# Side-chain substitutions in a minibinder against flavodoxin

The target is flavodoxin from Clostridium: MEDKKVLVVYYSRTGTTKDVSKIIKEKLRCSVEEIHDAKNRQGIVGYIKAGREGFKKSMTVIKPIKKDPSMYDLVIIGTPVWAAHISPAIRTYIHENRQKFKNVALFSTQKGSSSNMVYKDVVELIGKIPIATLKLHSKDFKENNYMNKIQDFLKEISVKING

The starting design is an 88-residue minibinder: MSKEEFLLIIVMLVNYAKEYGITDLDEFFEQVVEEVLSEDDELFKQLDDEKLEKLKKKFMKAWKIAKGNEDFLTLEELKAMADKIDSD

Backbone model:
Amino acid sequence: MEDKKVLVVYYSRTGTTKDVSKIIKEKLRCSVEEIHDAKNRQGIVGYIKAGREGFKKSMTVIKPIKKDPSMYDLVIIGTPVWAAHISPAIRTYIHENRQKFKNVALFSTQKGSSSNMVYKDVVELIGKIPIATLKLHSKDFKENNYMNKIQDFLKEISVKING
Amino acid sequence: MSKEEFLLIIVMLVNYAKEYGITDLDEFFEQVVEEVLSEDDELFKQLDDEKLEKLKKKFMKAWKIAKGNEDFLTLEELKAMADKIDSD
Repeated sequence: MEDKKVLVVYYSRTGTTKDVSKIIKEKLRCSVEEIHDAKNRQGIVGYIKAGREGFKKSMTVIKPIKKDPSMYDLVIIGTPVWAAHISPAIRTYIHENRQKFKNVALFSTQKGSSSNMVYKDVVELIGKIPIATLKLHSKDFKENNYMNKIQDFLKEISVKING
Repeated sequence: MSKEEFLLIIVMLVNYAKEYGITDLDEFFEQVVEEVLSEDDELFKQLDDEKLEKLKKKFMKAWKIAKGNEDFLTLEELKAMADKIDSD
């Protein structure tokens, strides 16, 4: 991984996905970009609309990106799980940049331990198999288990990207 | 609005209430309606008192279903049940 350019791209509404992204940035000393949803996601109505858009696999309007994913050997994509799906901001980002990814890895944050569609959503959008995936939920944070899971995720990435 | 989408919204509101410690469901329903109306949502335009009471009864009934299953009923399970109904 030392000779590989890595970018972490994430969307975060409440900060959980952002916190995970910061940990990955620190451990890999890599670039990071936050994706900004232009829609108002505040309050109960914002929360409801966000979930419906996740459920319906809707796109949104995102602010212009600053980092070109084609310049990176690996893009690690981080998303909250909204109604079992990736967030609309991340769906939009992947769709708009789908021809620019070399290697992709995924992590998701969710409240429950239920199955989700994050992997399927991403594969359908870019037609590539992520080299590693990580699912984090509230129990992992309460039991202080998340750091070990992140470390295992990064070890798997290092093995697969270096051969 | 589809039945599965309505149930999705109820499950989301149950989770919202748990996260924010909301226990007064009557007050919560009024807050939800007020915020939707302030967004000028066409779904809730032209609601009179009678229509609001019918909607509140429907909300409370659906809430009991969702709350009774909140530990086991995930969004994926809810989606699967809706898909099964659509395939019948």

All structures here are computer models, and the effects on binding are predicted from those models rather than measured.

1. Scoring of Asp86→Asn against the target predicts far better binding than the starting design. This position in binder helix 5 has no lasting target contact with either side chain, but the binder shifts its pose. Its Glu19 gains a hydrogen bond to target Tyr47 and its Leu8 meets target Arg52, while some other helix 1 contacts lapse. Any benefit of removing the charge is presumably indirect. The variant becomes the parent.

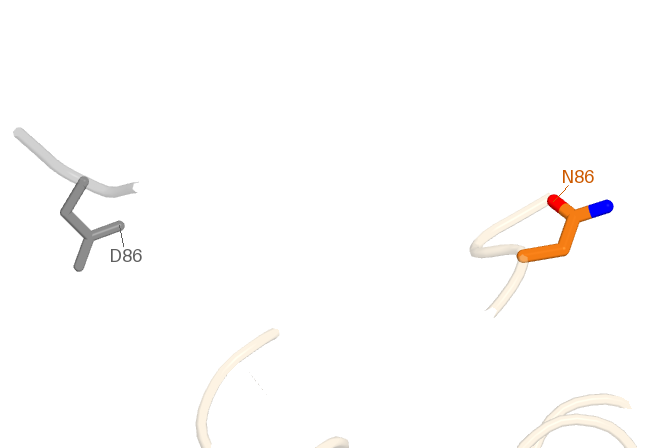
Asp86→Asn, with the old binder laid onto the new pose and no target residue near enough to draw; close-ups show old side chains in gray, new ones in orange and target residues in blue. In every panel, a dashed line is a polar contact in that particular model; the text counts only contacts that most of the models share.

2. Under Val32→Trp + Glu35→Leu, predicted binding is much worse. Both positions in binder helix 2 originally rest against target Ile44. Tryptophan extends its reach to target Ile48, but leucine only grazes the surface and cannot make the hydrogen bonds that Glu35 accepted from the backbone of target Ile44 and Val45. Losing that polar anchor, crowding by the large ring, or both could be responsible. The parent stays.

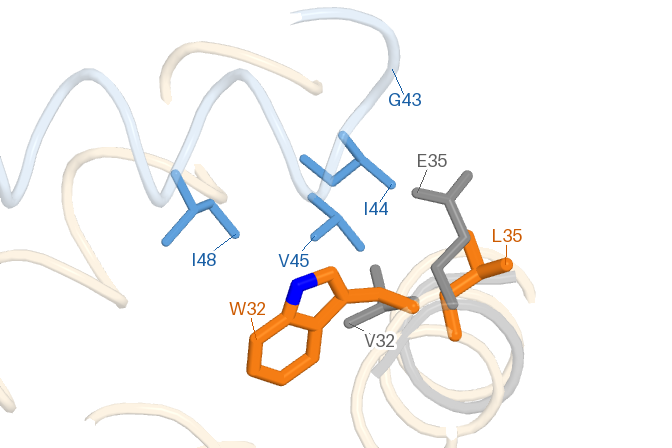
Val32→Trp + Glu35→Leu beside target Gly43, Ile44, Val45 and Ile48.

3. In the models, Ser2→Glu appears to be neutral for binding. The serine, at the binder's N-terminus, has no regular contact with the target, and glutamate only brushes target Lys56. Opposite charges this loosely associated probably contribute little, and the substitution is not kept.

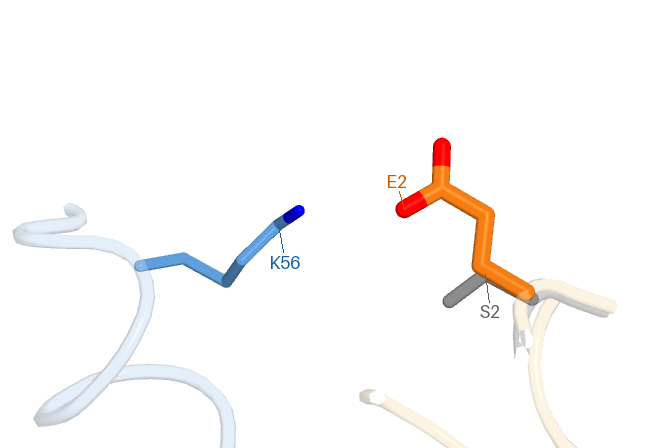
Ser2→Glu near target Lys56.

4. It would seem that Met12→Glu + Leu43→Phe leaves predicted affinity higher. In binder helix 1, Glu12 lies against target Tyr47, Ile48 and Gly51, just as methionine did. In helix 3, Phe43 takes over the leucine's contact with target Arg52. An aromatic ring can pair favorably with arginine, which might help, but neither substitution is tested alone. Both are carried into the new parent.

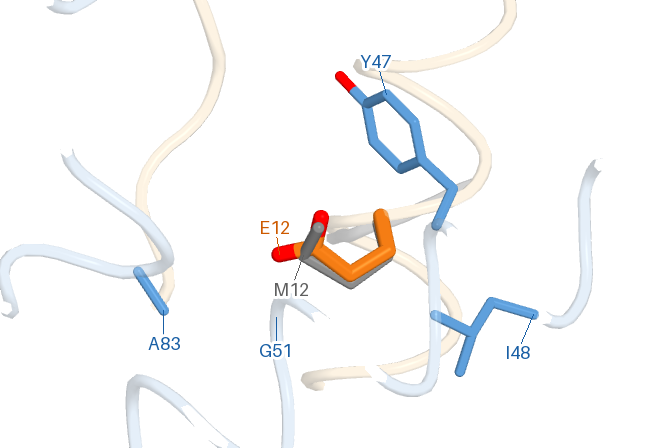
Met12→Glu with target Tyr47, Ile48, Gly51 and Ala83.

5. Scoring of Glu19→Leu + Gln31→Trp puts predicted binding far below the parent's. Binder Glu19 had a hydrogen bond to target Tyr47 and a salt bridge to target Lys111, and leucine can form neither. The pose changes, leaving Leu19 glancing off target Lys56 and Trp31 against target Ala83, away from the glutamine's old partner, Ile44. The pair seems to undo contacts that position the binder, and is discarded.

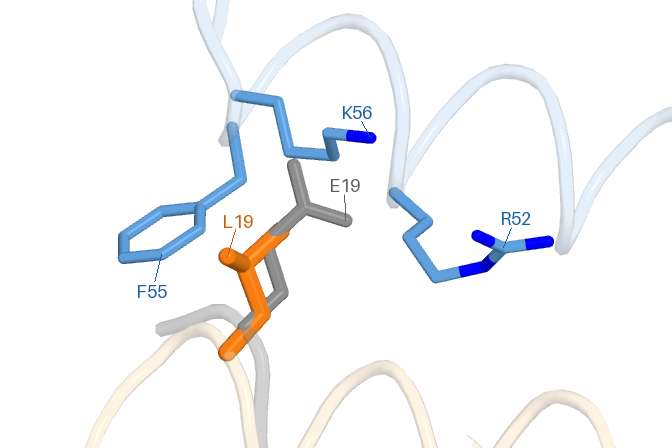
Glu19→Leu with target Arg52, Phe55 and Lys56, the old binder laid onto the new pose.

6. Under Leu8→Arg + Asp71→Arg, computed binding is much weaker, and the model finds no reliable placement for the binder. In the parent, Leu8 sits against target Arg52 and Phe55, while the loop residue Asp71 hydrogen-bonds to target Ser113, including its backbone. Arginine at position 8 would bring like charges together, and at 71 it would remove a hydrogen-bond acceptor. Either could be costly, and neither is kept.

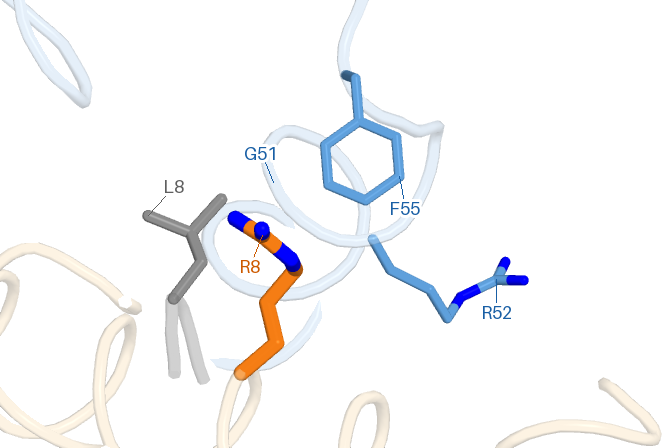
Leu8→Arg with target Gly51, Arg52 and Phe55.

7. By prediction, Ser38→Ala + Glu39→Asp + Lys61→Arg appears to make little difference to binding. Binder positions 38 and 61 stay clear of the target. The shorter Asp39 packs less against target Lys49 but keeps the salt bridge to it and the contact with target Val45. Binder Asp41 also pairs with that lysine now. Preserving the charge seems sufficient here, and the parent is unchanged.

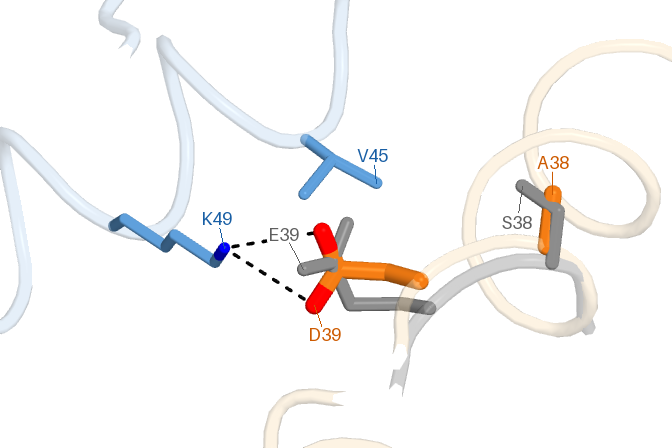
Ser38→Ala and Glu39→Asp with target Val45 and Lys49.

8. It would seem that Phe29→Trp leaves predicted affinity where it was. Neither ring makes sustained contact with the target from this position in binder helix 2, so the extra bulk adds no direct packing. A salt bridge appears between binder Asp41 and target Lys49 without an evident benefit. The parent keeps Phe29.

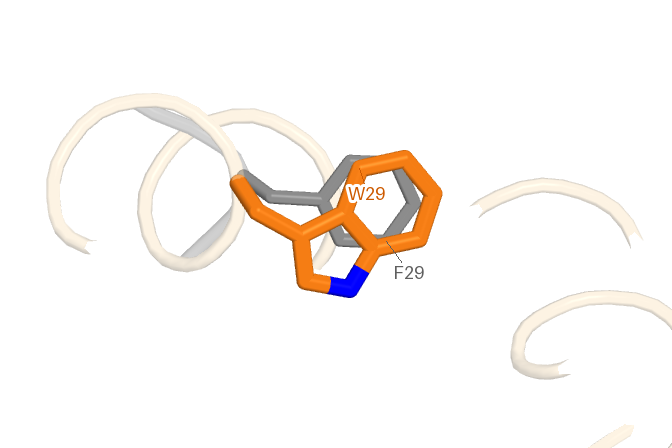
Phe29→Trp, with no target residue close enough to be drawn.

9. Scoring of Glu12→Tyr + Asn15→Trp predicts binding well below that of the parent. Locally, helix 1 gains contacts: Tyr12 keeps the glutamate's partners and hydrogen-bonds to the backbone of target Ala83, while Trp15 lies against target Tyr47, which asparagine scarcely reached. However, binder Tyr20 loses target Tyr47 and binder Phe72 loses target Gly112. The added bulk may disturb the fit nearby, and the pair is dropped.

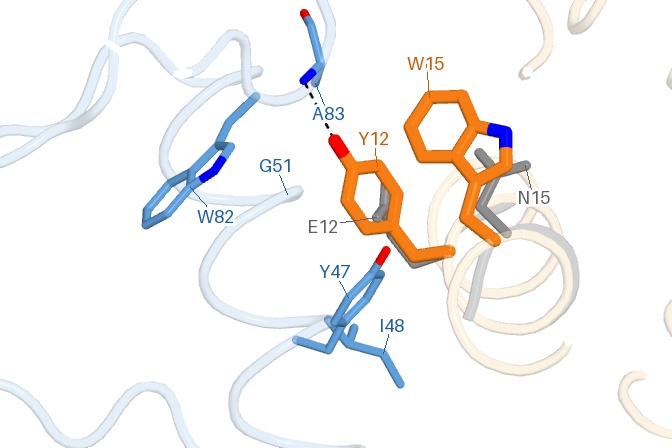
Glu12→Tyr + Asn15→Trp among target Tyr47, Ile48, Gly51, Trp82 and Ala83.

10. Under Glu12→Arg + Tyr20→Val + Glu39→Arg, modelled binding is far worse. Arg12 adds hydrogen bonds to the backbone of target Ile48 and Lys49, but Val20 contacts target Trp82 in place of Tyr47, and Arg39 forfeits the salt bridge to target Lys49. Binder Glu19 also loses its hydrogen bond to target Tyr47. Reversing charges beside a basic helix and removing a ring are both plausible causes. The parent stands.

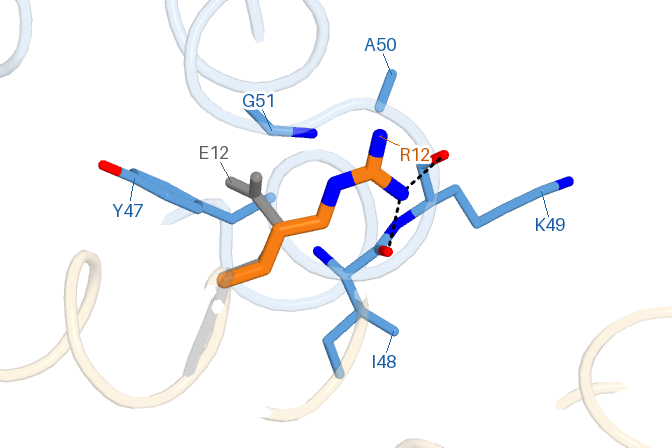
Glu12→Arg with target Tyr47, Ile48, Lys49, Ala50 and Gly51, the old binder laid onto the new pose.

11. In the models, Glu19→Asp + Phe28→Tyr + Glu35→Leu appears to compromise binding severely. The pose shifts, and Asp19 keeps the salt bridge to target Lys111 but lacks the hydrogen bond to target Tyr47. Tyr28 hardly reaches target Ile44, which phenylalanine packed against, and Leu35 again gives up the hydrogen bonds to the target backbone. Leu35 has now featured in two large setbacks, though never alone. None of these substitutions is kept.

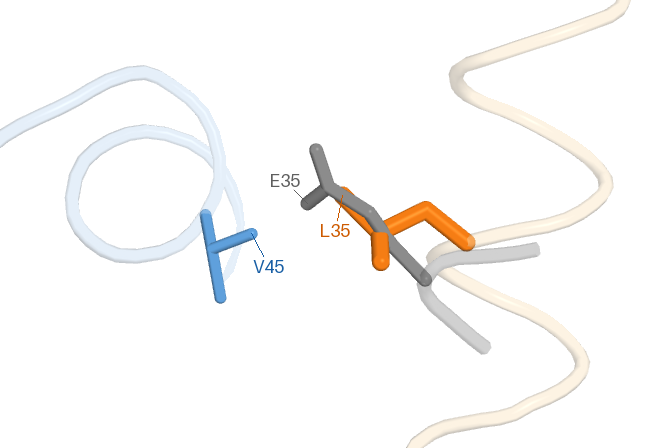
Glu35→Leu near target Val45, the old binder laid onto the new pose.

12. It would seem that Leu8→Lys + Phe44→Asn leaves predicted affinity much lower, with no trustworthy bound arrangement. The parent's Leu8 contacts target Arg52 and Phe55, and its Phe44, in helix 3, covers target Val45, Ile48 and Lys49. Both nonpolar side chains become polar, and position 8 again brings a positive charge toward the target's arginine. The loss of hydrophobic packing is a likely explanation, and the variant is set aside.

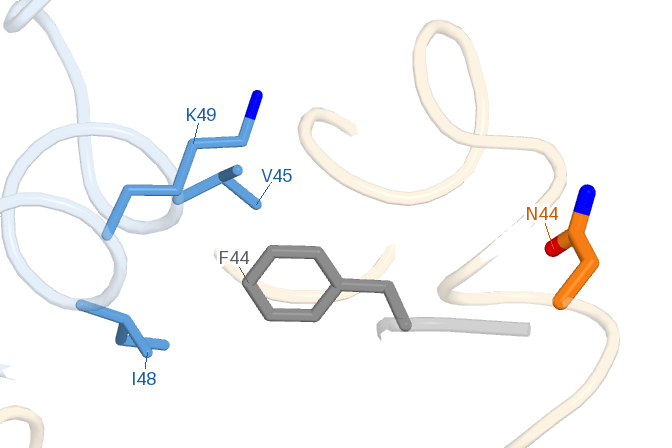
Phe44→Asn with target Val45, Ile48 and Lys49, the variant laid onto the parent's pose.

13. Scoring of Phe44→His places its predicted binding far below the parent's. Histidine holds none of the phenylalanine's contacts with target Val45, Ile48 and Lys49, and binder Phe43 reaching target Ile48 does not make up for it. This single substitution isolates binder position 44. It suggests that a polar ring is a poor match for this largely nonpolar patch, so the parent is retained.

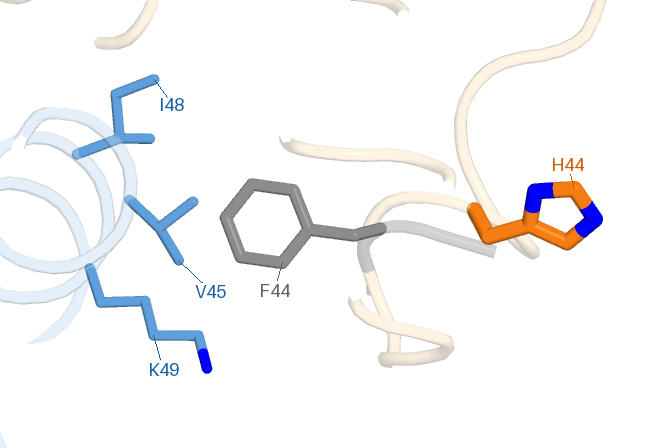
Phe44→His beside target Val45, Ile48 and Lys49.

14. Under Glu39→Asp alone, predicted binding is essentially unaffected. As in variant 7, this binder loop residue still touches target Val45 and forms its salt bridge with target Lys49, while binder Asp41 comes to rest against the lysine. Either length of acidic side chain appears to serve. Glu39 remains in the parent.

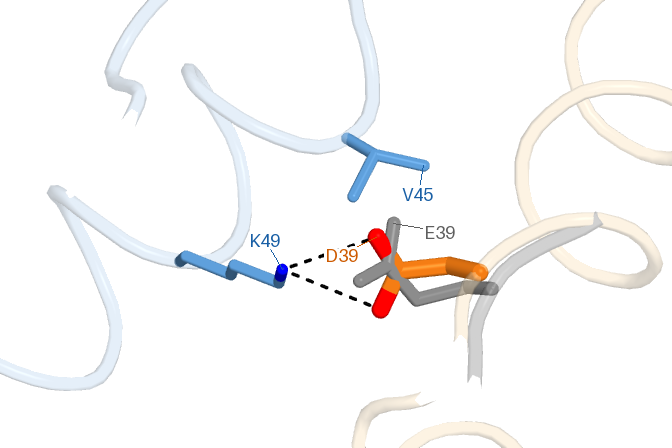
Glu39→Asp with target Val45 and Lys49.

15. By prediction, Tyr20→Phe + Phe44→Leu + Gly68→Asp appears to boost binding. Phe20 keeps the contact with target Tyr47, suggesting that the hydroxyl is dispensable. Leu44 touches only target Val45, covering less than phenylalanine but staying nonpolar, and position 68 remains out of contact. Binder Asp41 gains a salt bridge to target Lys49 and binder Tyr16 reaches target Gly43, although Glu35 loses its hydrogen bond to target Val45. The contacts do not single out a cause. All three substitutions enter the new parent.

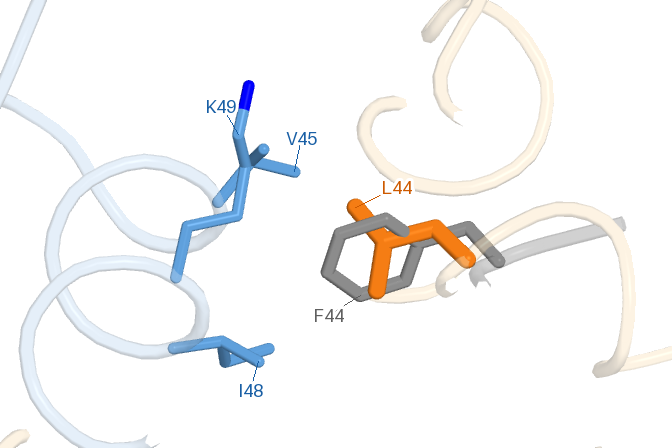
Phe44→Leu with target Val45, Ile48 and Lys49.

16. It would seem that Leu13→Gln + Phe43→Trp + Phe72→Leu leaves computed affinity far lower, and no dependable pose emerges. In the parent, Leu13 meets target Ile48, Phe43 meets target Arg52, and the loop residue Phe72 lies on target Lys111 and Gly112. The variant makes the first polar, the second bulkier and the third smaller. Their individual costs cannot be separated, and the parent stays.

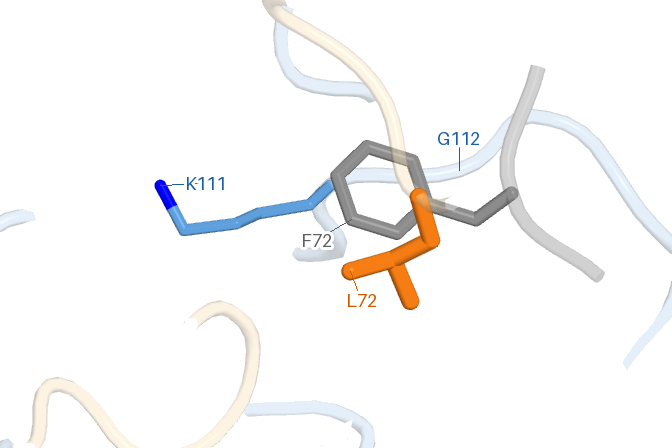
Phe72→Leu with target Lys111 and Gly112.

17. Scoring of Tyr16→Phe + Phe72→Asn predicts much poorer binding than the parent. Phe16 preserves the tyrosine's packing with target Gly43, Ile44 and Tyr47. Asn72, in contrast, leaves target Lys111 and Gly112 and only skims Ser114. The pose moves, and binder Phe20 loses target Tyr47. The contacts point toward the missing ring at position 72, though a role for the Tyr16 hydroxyl cannot be excluded. The pair is not kept.

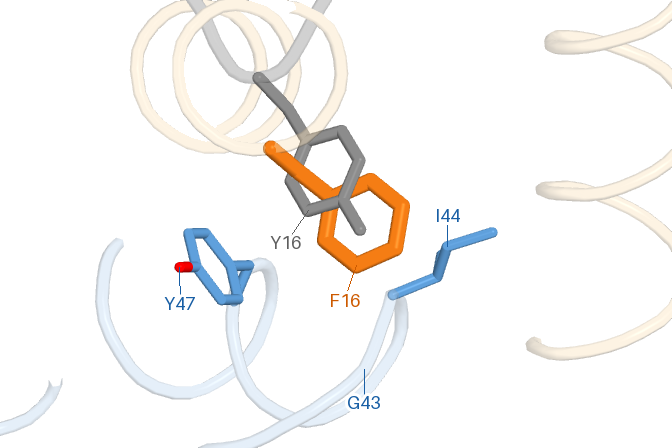
Tyr16→Phe with target Gly43, Ile44 and Tyr47.

18. Under Phe20→Glu + Gln31→Ile, predicted binding is much worse. Glu20 abandons the ring's contact with target Tyr47, and Ile31, though more hydrophobic than glutamine, makes only marginal contact with target Ile44. Binder Phe72 also slips off target Gly112. As with valine in variant 10, losing the ring at position 20 accompanies a large drop, but other substitutions cloud both cases. The parent is retained.

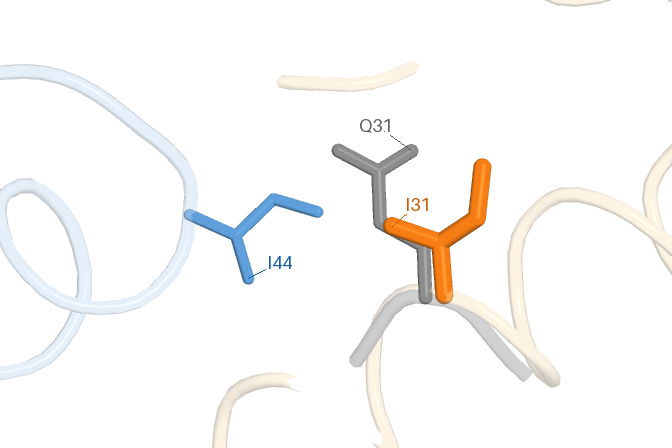
Gln31→Ile next to target Ile44.

The best design overall is variant 15, which carries Met12→Glu + Tyr20→Phe + Leu43→Phe + Phe44→Leu + Gly68→Asp + Asp86→Asn. It is predicted to bind far better than the starting design, with a confidently modelled interface.

Its sequence is: MSKEEFLLIIVELVNYAKEFGITDLDEFFEQVVEEVLSEDDEFLKQLDDEKLEKLKKKFMKAWKIAKDNEDFLTLEELKAMADKINSD

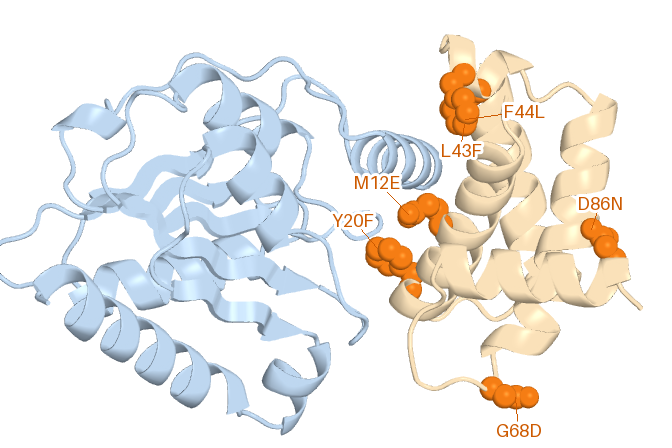
The final complex, with the target in pale blue, the binder in pale orange and side chains that differ from the start as orange spheres.

The predictions favor a binder that covers the nonpolar face of the target helix running from Ile44 to Lys56. Binder Tyr16, Phe28, Gln31 and Val32 surround target Ile44, binder Ile9, Glu12 and Leu13 meet target Ile48, and binder Leu8 and Phe43 lie against target Arg52, with Leu8 also reaching Phe55. The models prefer a nonpolar side chain, phenylalanine or leucine, at binder position 44 beside target Val45. Aromatic rings also appear favored at position 20, against target Tyr47, and at 72, against target Lys111 and Gly112.

Around this packing, the predictions favor acidic binder residues: Glu5 for target Arg52 and Lys56, Glu19 for target Lys111, and glutamate or aspartate at 39, along with Asp41, for target Lys49. Binder Glu35 and Asp71 add hydrogen bonds to the target backbone at Ile44 and Ser113.

The changes to avoid, on these predictions, are positive charge at binder positions 8, 12, 39 and 71, polar residues at 13, 20, 44 and 72, leucine in place of Glu19 or Glu35, and oversized rings in the closely packed parts of helices 1 and 2. Of these, only the preference at position 44 is isolated by a single substitution, so the rest are inferences from combinations.